# Minibinder mutants against a polyketide cyclase

The target is a polyketide cyclase from Pseudomonadota.

Target sequence: MNIVEKQVVVAAAPETIFRIYQDVDNWKGWDPDTKSSSLKEGLTLGSKGSLTPTKGNTVPMEVTAIQLNRNFTVTSKTFLFRMDFDHELEAVEGGTRVVHRVTFAGLLKPLLIRMLAPLVDKGLPITLQRLKAQAEGAQAANI

Starting minibinder sequence: SAFLREYQRLLAGAQTWLPQTEALIKKIKAAIAEQGPTDKLNEMLEWAQLTAKGLQMAIPWLKRKIPLTKAKIANGENPAAPDPDDN

Predicted starting complex, target first:
């Protein structure tokens, strides 16, 4: 299984949630798997930076896809390893459906899956619930 | 089992690729020293160094997983079952 995907419905507009994503230096505030994060040109297509996970080495990241208020993808890759982190927002009744998806690729994909997929499977629901709490708090403050 | 053979194959691969990646790092550093840094050479160096770090982390992980998987097979357990230290 080369994909781990989780979702949650958030009682906030897509724009409210996307502003949280755009605050890259503060991803650690809702993502417990991130110790630090930065993108040289913010959350824009082709922006490059780094992510330091709470466990492991700092890795490069690049924004490889983005549609404002709809989705973005961050890619971390080397010669043998690749991970794509997809974030999708869909307006639904009662708020926004938020999907976080991690895709493993590269020549050593089986290693990434065995080492990292269980951690991602455990972590994504926690990250989504914390994002939900932050976004709903921000939405309520703007009523 | 196919699961154990996968871990053994990955370990052999990682042990082969690590010294090749280290040799590549030396060649890139030599090119930078000879002709000066470029964006391309710096990118290649970063990717090679991260590849080597990934292989260096994977080898002890695989060395731990192989005997644990052999023990599961000997005990009639599912070799794919998670281990306590998979964090």
């Amino acid at each position: 299984m080369n994909i781990v995907e989780k979702q949650v419905v958030v009682a906030a507009a897509p724009e409210t949630i996307f502003r949280i994503y755009q605050d890259v230096d503060n991803w650690k505030g809702w993502d417990p798997d991130t110790k630090s994060s930065s993108l040289k040109e913010g959350l824009t297509l082709g922006s490059k930076g780094s992510l330091t996970p709470t466990k492991g080495n700092t890795v490069p990241m690049e924004v490889t896809a983005i549609q404002l208020n709809r989705n973005f993808t961050v890619t971390s890759k080397t010669f043998l390893f690749r991970m794509d982190f997809d974030h999708e927002l869909e307006a639904v009744e009662g708020g926004t459906r938020v999907v976080h998806r991690v895709t493993f690729a590269g020549l050593l994909k089986p290693l990434l899956i065995r080492m990292l997929a269980p951690l991602v499977d455990k972590g994504l629901p926690i990250t989504l619930q914390r994002l939900k709490a932050q976004a709903e708090g921000a939405q309520a403050a703007n009523i | 089992s196919a699961f154990l053979r996968e871990y053994q194959r990955l370990l052999a691969g990682a042990q082969t690729w690590l010294p090749q990646t280290e040799a590549l790092i030396k060649k890139i550093k030599a090119a930078i020293a000879e002709q000066g840094p470029t964006d391309k050479l710096n990118e290649m160096l970063e990717w090679a160094q991260l590849t080597a770090k990934g292989l260096q982390m994977a080898i002890p992980w695989l060395k731990r997983k192989i005997p644990l998987t052999k023990a599961k097979i000997a005990n009639g357990e599912n070799p794919a079952a998670p281990d306590p230290d998979d964090n």

All structures and binding outcomes here are computed predictions, and none has been measured in an experiment.

## The binder's helices and the target's hydrophobic surface

Would p.Glu46Asn + p.Leu55Val in the binder disrupt binding to the target?

Prediction: Yes, modelled binding is weaker than for the starting design, which remains the reference. On the binder's second helix, Glu46 rests against target Pro60, and Leu55 grazes target Leu80 and Leu108. Both replacements are shorter and may not reach these partners, but the mutant has no reliable placement on the target, and neither mutation can be blamed alone.

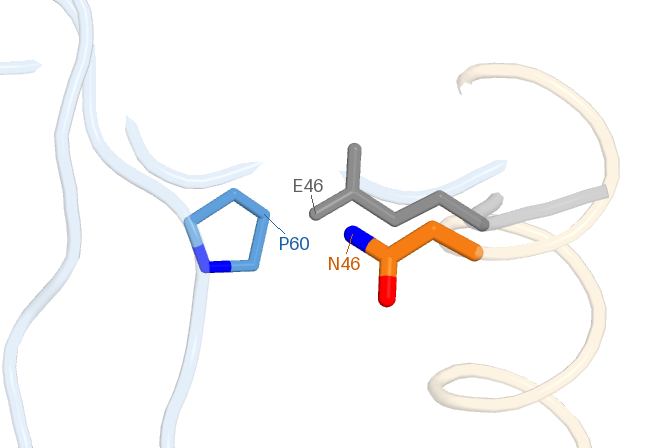
Close-up of p.Glu46Asn near target Pro60, with the old side chain in gray, the new one in orange and the target in blue. Dashes in these pictures mark polar contacts in a single prediction; the text counts only contacts that most of the models share.

How would you characterise the binding outcome of p.Phe3Arg + p.Gly54Phe?

Prediction: Greatly improved binding is expected, and this mutant becomes the reference. Binder Gly54, on the second helix, only brushes target Phe81, whereas Phe54 lies against target Phe81, Leu108, Leu111, Leu112 and Met115. Binder Met57 and Ala58 also gain contact with target Met115, although binder Thr51 loses its hydrogen bond to the backbone of target Phe79.

On the first helix, Arg3 touches target Arg114 as Phe3 does, but brings two positive charges together. Filling a hydrophobic hollow with Phe54 seems the likelier source of the gain, though the mutations are not tested separately.

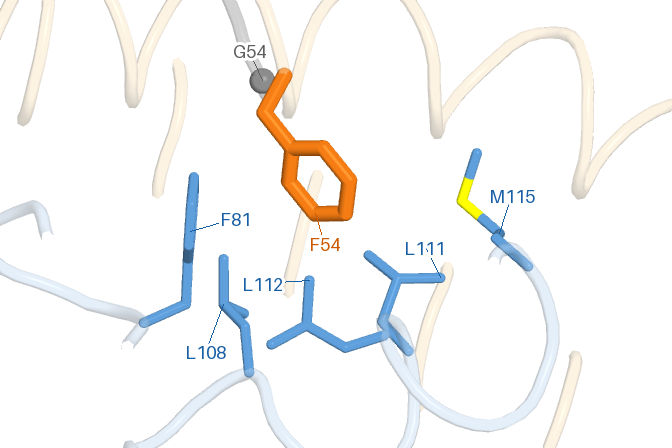
The p.Gly54Phe site with target Phe81, Leu108, Leu111, Leu112 and Met115.

What's the effect of p.Leu10Lys on binding?

Prediction: Negative. Computed binding falls far below that of the reference, which is kept. Leu10, on the binder's first helix, sits against Pro110 and Leu111 of a target helix. With lysine there, the complex cannot be modelled with confidence, plausibly because a charged amine is costly to bury against nonpolar side chains.

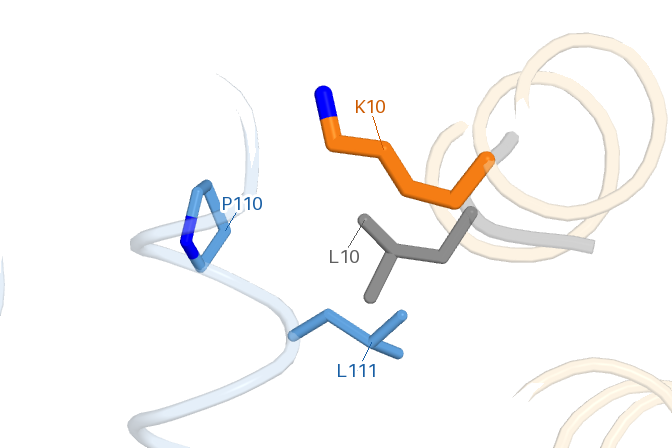
The p.Leu10Lys site beside target Pro110 and Leu111.

How would you summarise the binding consequence of p.Ala58Phe?

Prediction: Sharply reduced binding is expected, so Ala58 stays. This alanine on the binder's second helix already reaches target Leu111 and Met115 with only a methyl group. The mutant has no dependable bound structure, but a reasonable inference is that the helices approach too closely here to admit a ring, however hydrophobic the surroundings.

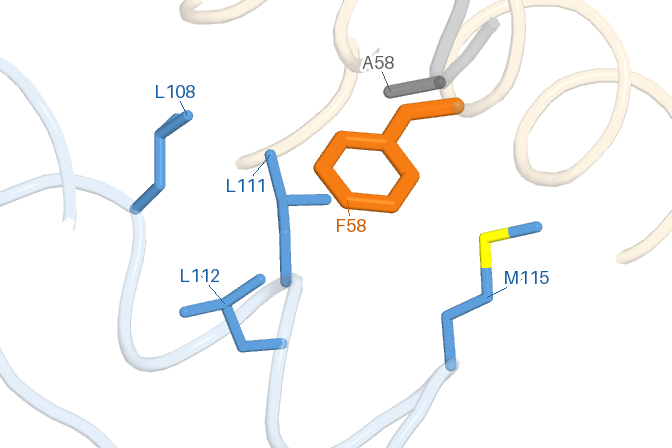
The p.Ala58Phe site with target Leu108, Leu111, Leu112 and Met115.

Which direction does affinity for the target move with p.Arg3Lys + p.Ala48Phe?

Prediction: Downward, by a large computed margin, and the reference is unchanged. Binder Arg3 lies against target Arg114, and binder Ala48 against Phe79 in a target loop. The mutant's position on the target is uncertain. Lysine preserves the charge at position 3, while phenylalanine adds considerable bulk at 48, so crowding is plausible, although the pair does not isolate it.

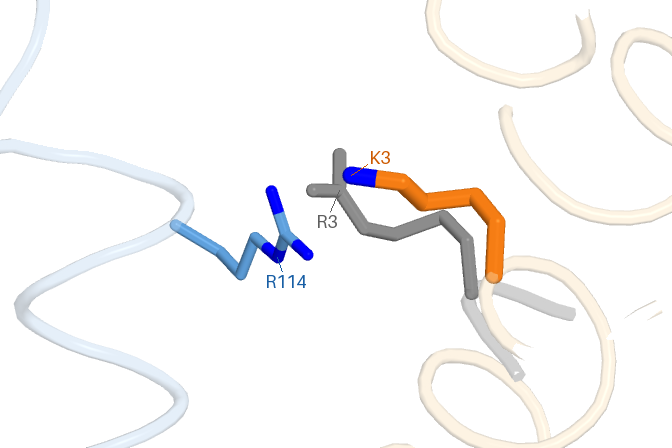
The p.Arg3Lys site beside target Arg114.

Would p.Arg3Lys + p.Leu55Gln disrupt binding to the target?

Prediction: Yes, modelled binding is severely disrupted, and neither mutation is kept. In the reference, binder Leu55 touches target Leu108 and binder Arg3 touches target Arg114; the mutant gives no trustworthy contacts to compare. A polar amide may suit the target's leucine poorly. However, p.Arg3Lys appears in both this mutant and the previous one, so it could contribute to both losses.

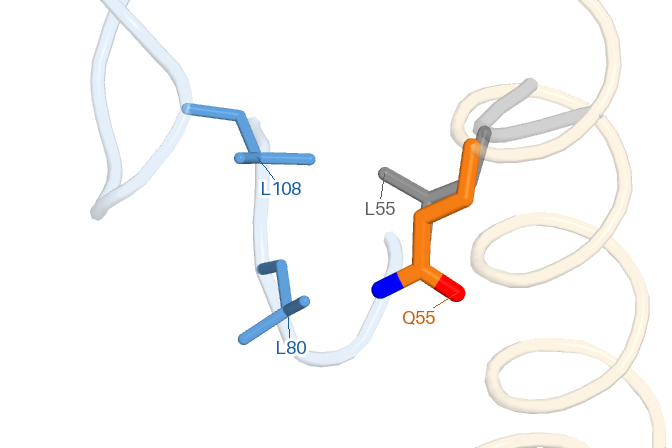
The p.Leu55Gln site near target Leu80 and Leu108, with the mutant laid onto the reference's pose.

## The binder's loop and the surface around target Pro60

How would you characterise the binding outcome of p.Pro84Asp?

Prediction: Essentially unchanged binding is expected, and the reference keeps Pro84. This position lies in a loop near the binder's C terminus, where neither proline nor aspartate makes lasting contact with the target. That probably explains why added charge and backbone freedom matter so little.

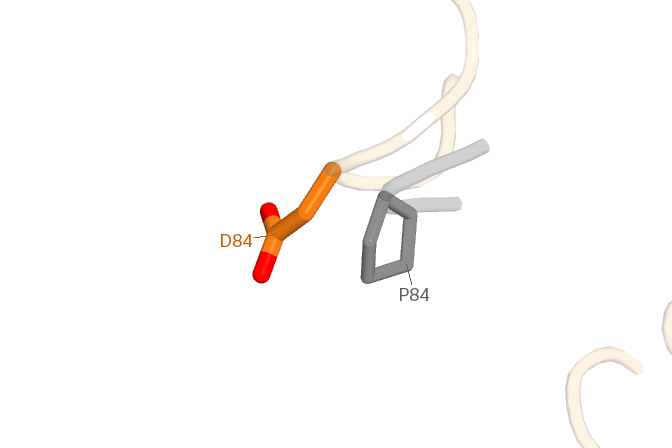
The p.Pro84Asp site, with no target residue close enough to be drawn.

What's the effect of p.Trp47Phe on binding?

Prediction: Neutral. Modelled binding is about the same, and Trp47 stays. From the binder's second helix, it lies along target Lys77, Thr78 and Phe79. Phe47 keeps these partners and also touches target Pro60, suggesting that either aromatic side chain can cover this surface adequately.

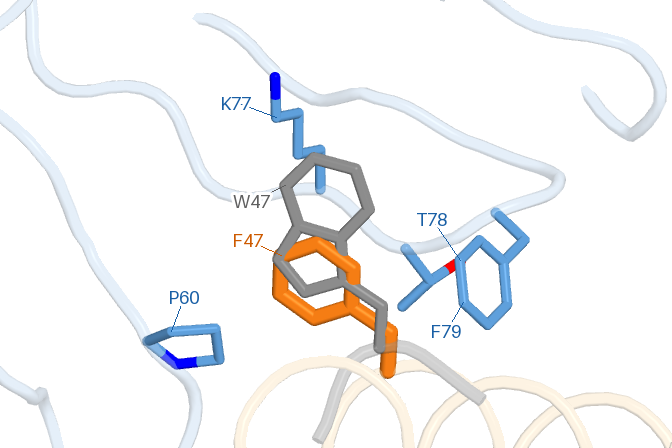
The p.Trp47Phe site with target Pro60, Lys77, Thr78 and Phe79.

How would you summarise the binding consequence of p.Leu50Thr?

Prediction: Enhanced binding is expected, and Thr50 is carried into the new reference. Leu50, on the binder's second helix, contacts target Pro60 and Thr78. Threonine retains both and adds Val59 on the target's strand. Its shorter side chain, branched close to the backbone, may fit this surface more snugly despite being less hydrophobic.

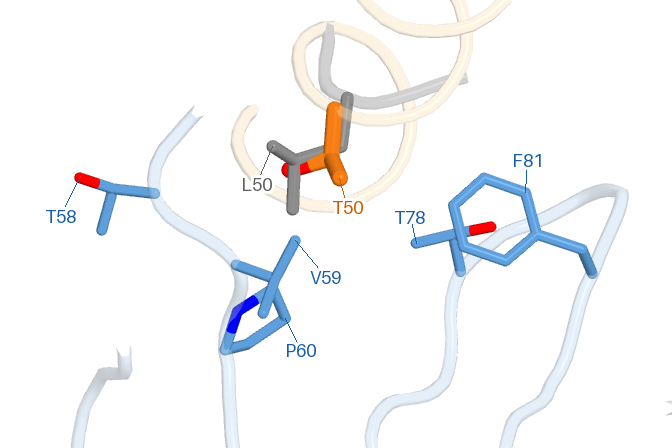
The p.Leu50Thr site with target Thr58, Val59, Pro60, Thr78 and Phe81.

## Around target Met115, Asn57 and Arg114

Which direction does affinity move with p.Met57Phe + p.Ala58Arg?

Prediction: Steeply downward in the modelled comparison, so the reference stands. Binder Met57 leans on target Met115, and binder Ala58 on target Leu111 and Met115. No convincing bound arrangement emerges for the mutant. As with p.Ala58Phe, a large residue at 58 may lack room, and arginine also brings charge to a nonpolar patch. A contribution from the stiffer ring at 57 cannot be excluded.

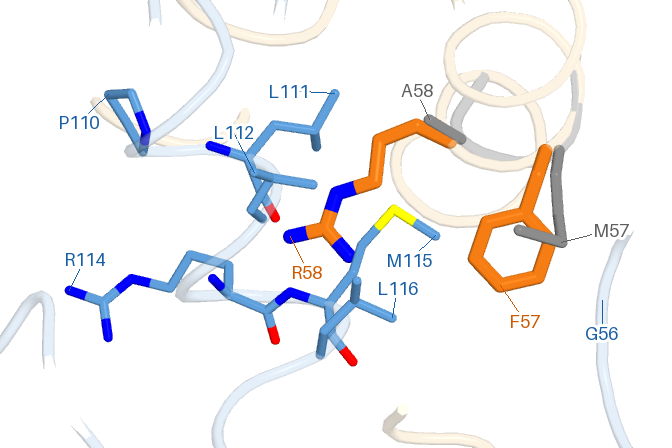
The p.Met57Phe + p.Ala58Arg mutant laid onto the reference's pose, near target residues including Gly56, Leu111, Arg114 and Met115.

Would p.Lys53Thr disrupt binding to the target?

Prediction: No, computed binding looks undisturbed, and the reference retains Lys53. At this position on the binder's second helix, both lysine and threonine touch Asn57 in a target loop. The contact appears to need neither lysine's length nor its positive charge.

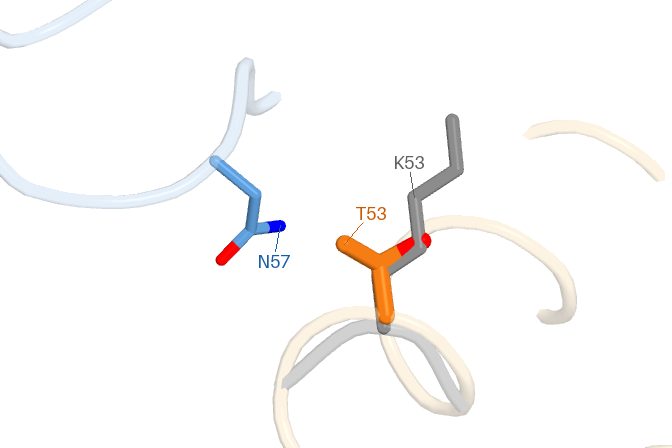
The p.Lys53Thr site beside target Asn57.

How would you characterise the binding outcome of p.Tyr7Trp?

Prediction: Binding is expected to be about unchanged, so Tyr7 stays. Either ring on the binder's first helix rests against target Arg114, and aromatic faces generally suit arginine. Elsewhere, binder Thr51 regains its hydrogen bond to the backbone of target Phe79, without a clear overall benefit.

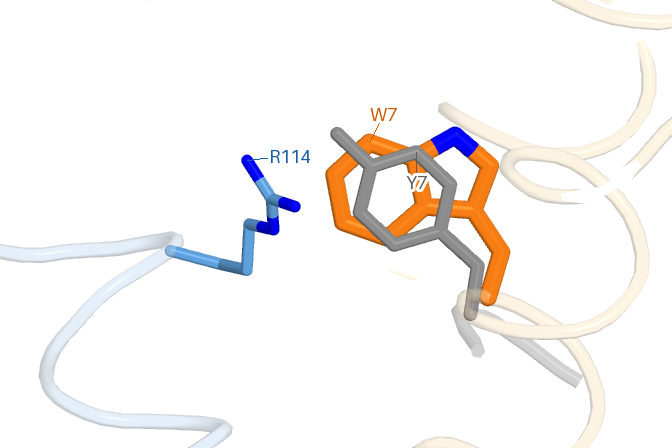
The p.Tyr7Trp site beside target Arg114.

## The target's Thr78 to Leu80 loop and the periphery

What's the effect of p.Thr51Asp on binding?

Prediction: Positive. The computed gain is large, and this mutant becomes the reference. Thr51, on the binder's second helix, hydrogen-bonds to target Thr78 and touches target Leu80. Asp51 keeps both interactions, nestles against Thr78, and adds hydrogen bonds to the backbone of target Phe79 and Leu80.

A carboxylate can accept hydrogen bonds from neighbouring backbone NH groups, which probably explains why it suits a loop with such hydrophobic side chains. Meanwhile, target Phe81 exchanges its contact with binder Phe54 for one with binder Thr50.

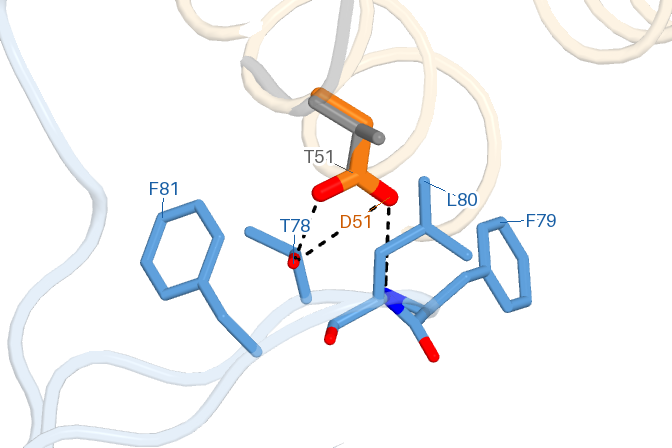
The p.Thr51Asp site with target Thr78, Phe79, Leu80 and Phe81.

How would you summarise the binding consequence of p.Asp51Met?

Prediction: Greatly reduced binding is expected, and Asp51 is retained. Binder Met51 touches target Thr78, Phe79 and Leu80 but makes none of aspartate's hydrogen bonds. Binder Ala48, Thr50 and Leu55 also lose their contacts with target Phe79, Phe81 and Leu108, respectively, although binder Phe54 regains Phe81. Nonpolar contact apparently cannot replace the polar anchor, and the longer side chain may unsettle its neighbours.

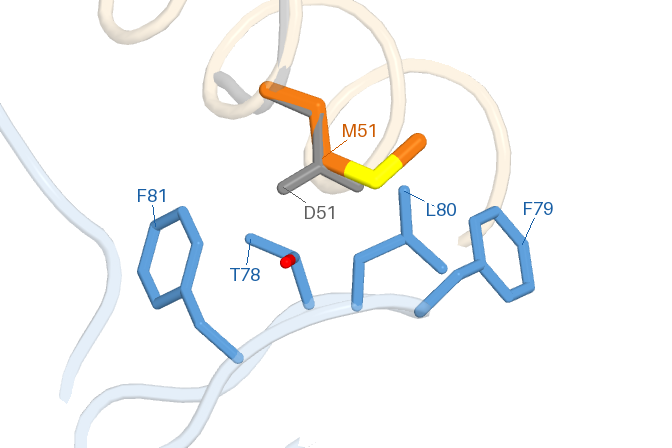
The p.Asp51Met site with target Thr78, Phe79, Leu80 and Phe81.

Which direction does affinity move with p.Glu43Asp?

Prediction: Nowhere to speak of; modelled affinity stays put, and the reference keeps Glu43. Both acids form a salt bridge from the binder's second helix to Lys48 on a target strand. The flexible lysine can probably accommodate a partner one methylene shorter.

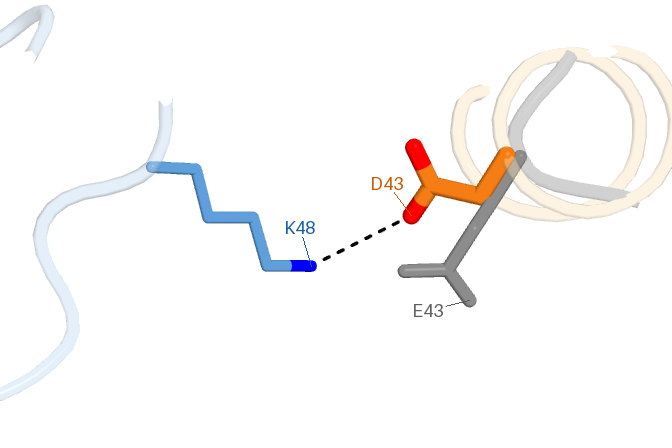
The p.Glu43Asp site beside target Lys48.

Would p.Pro67Val disrupt binding to the target?

Prediction: No, computed binding looks much the same, and Pro67 stays. Neither residue at this position on the binder's second helix engages the target consistently. Binder Glu6 loses its close packing against target Arg114, a distant change that the local contacts do not explain.

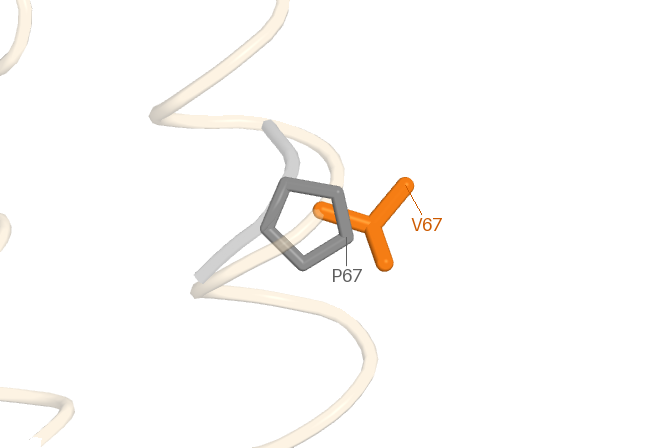
The p.Pro67Val site, with no target residue near enough to be shown.

## The whole interface

The best design carries p.Phe3Arg + p.Leu50Thr + p.Thr51Asp + p.Gly54Phe. It is predicted to bind far better than the start, with a confidently modelled interface.

Final sequence: SARLREYQRLLAGAQTWLPQTEALIKKIKAAIAEQGPTDKLNEMLEWAQTDAKFLQMAIPWLKRKIPLTKAKIANGENPAAPDPDDN

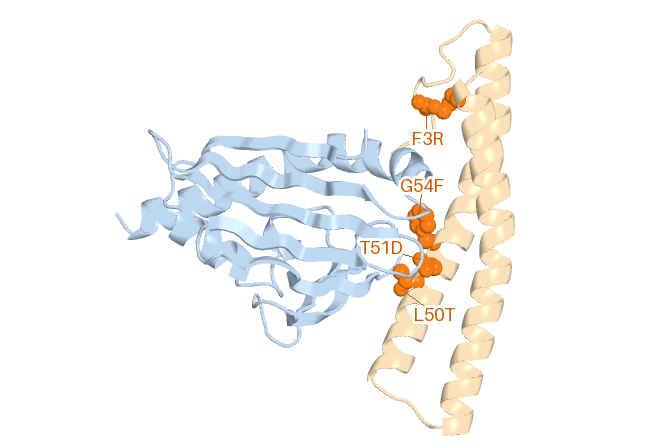
The final complex, with the target in pale blue, the binder in pale orange and the side chains that differ from the start as orange spheres.

The predictions favor a binder that combines hydrophobic coverage with a well-placed polar anchor. Phe54, introduced together with Arg3, covers target Leu108, Leu111, Leu112 and Met115, supported by binder Leu10, Trp17, Leu55, Met57, Trp61 and Leu62. Asp51 supplies the anchor, hydrogen-bonding to target Thr78 and the backbone of Phe79 and Leu80. Beside it, compact threonine is preferred to leucine at binder position 50.

Other binder positions are more forgiving: either aromatic tried at 7 or 47, either acid at 43, and lysine or threonine at 53 give similar predicted binding. The mutations at 67 and 84, away from the target, offer no clear gain.

The predictions argue against lysine at binder position 10, methionine at 51 and bulk at 58, where alanine fits. More tentatively, because the evidence comes from paired mutations, they favor keeping binder Ala48 small and leaving Leu55 as leucine rather than shortening it or making it polar.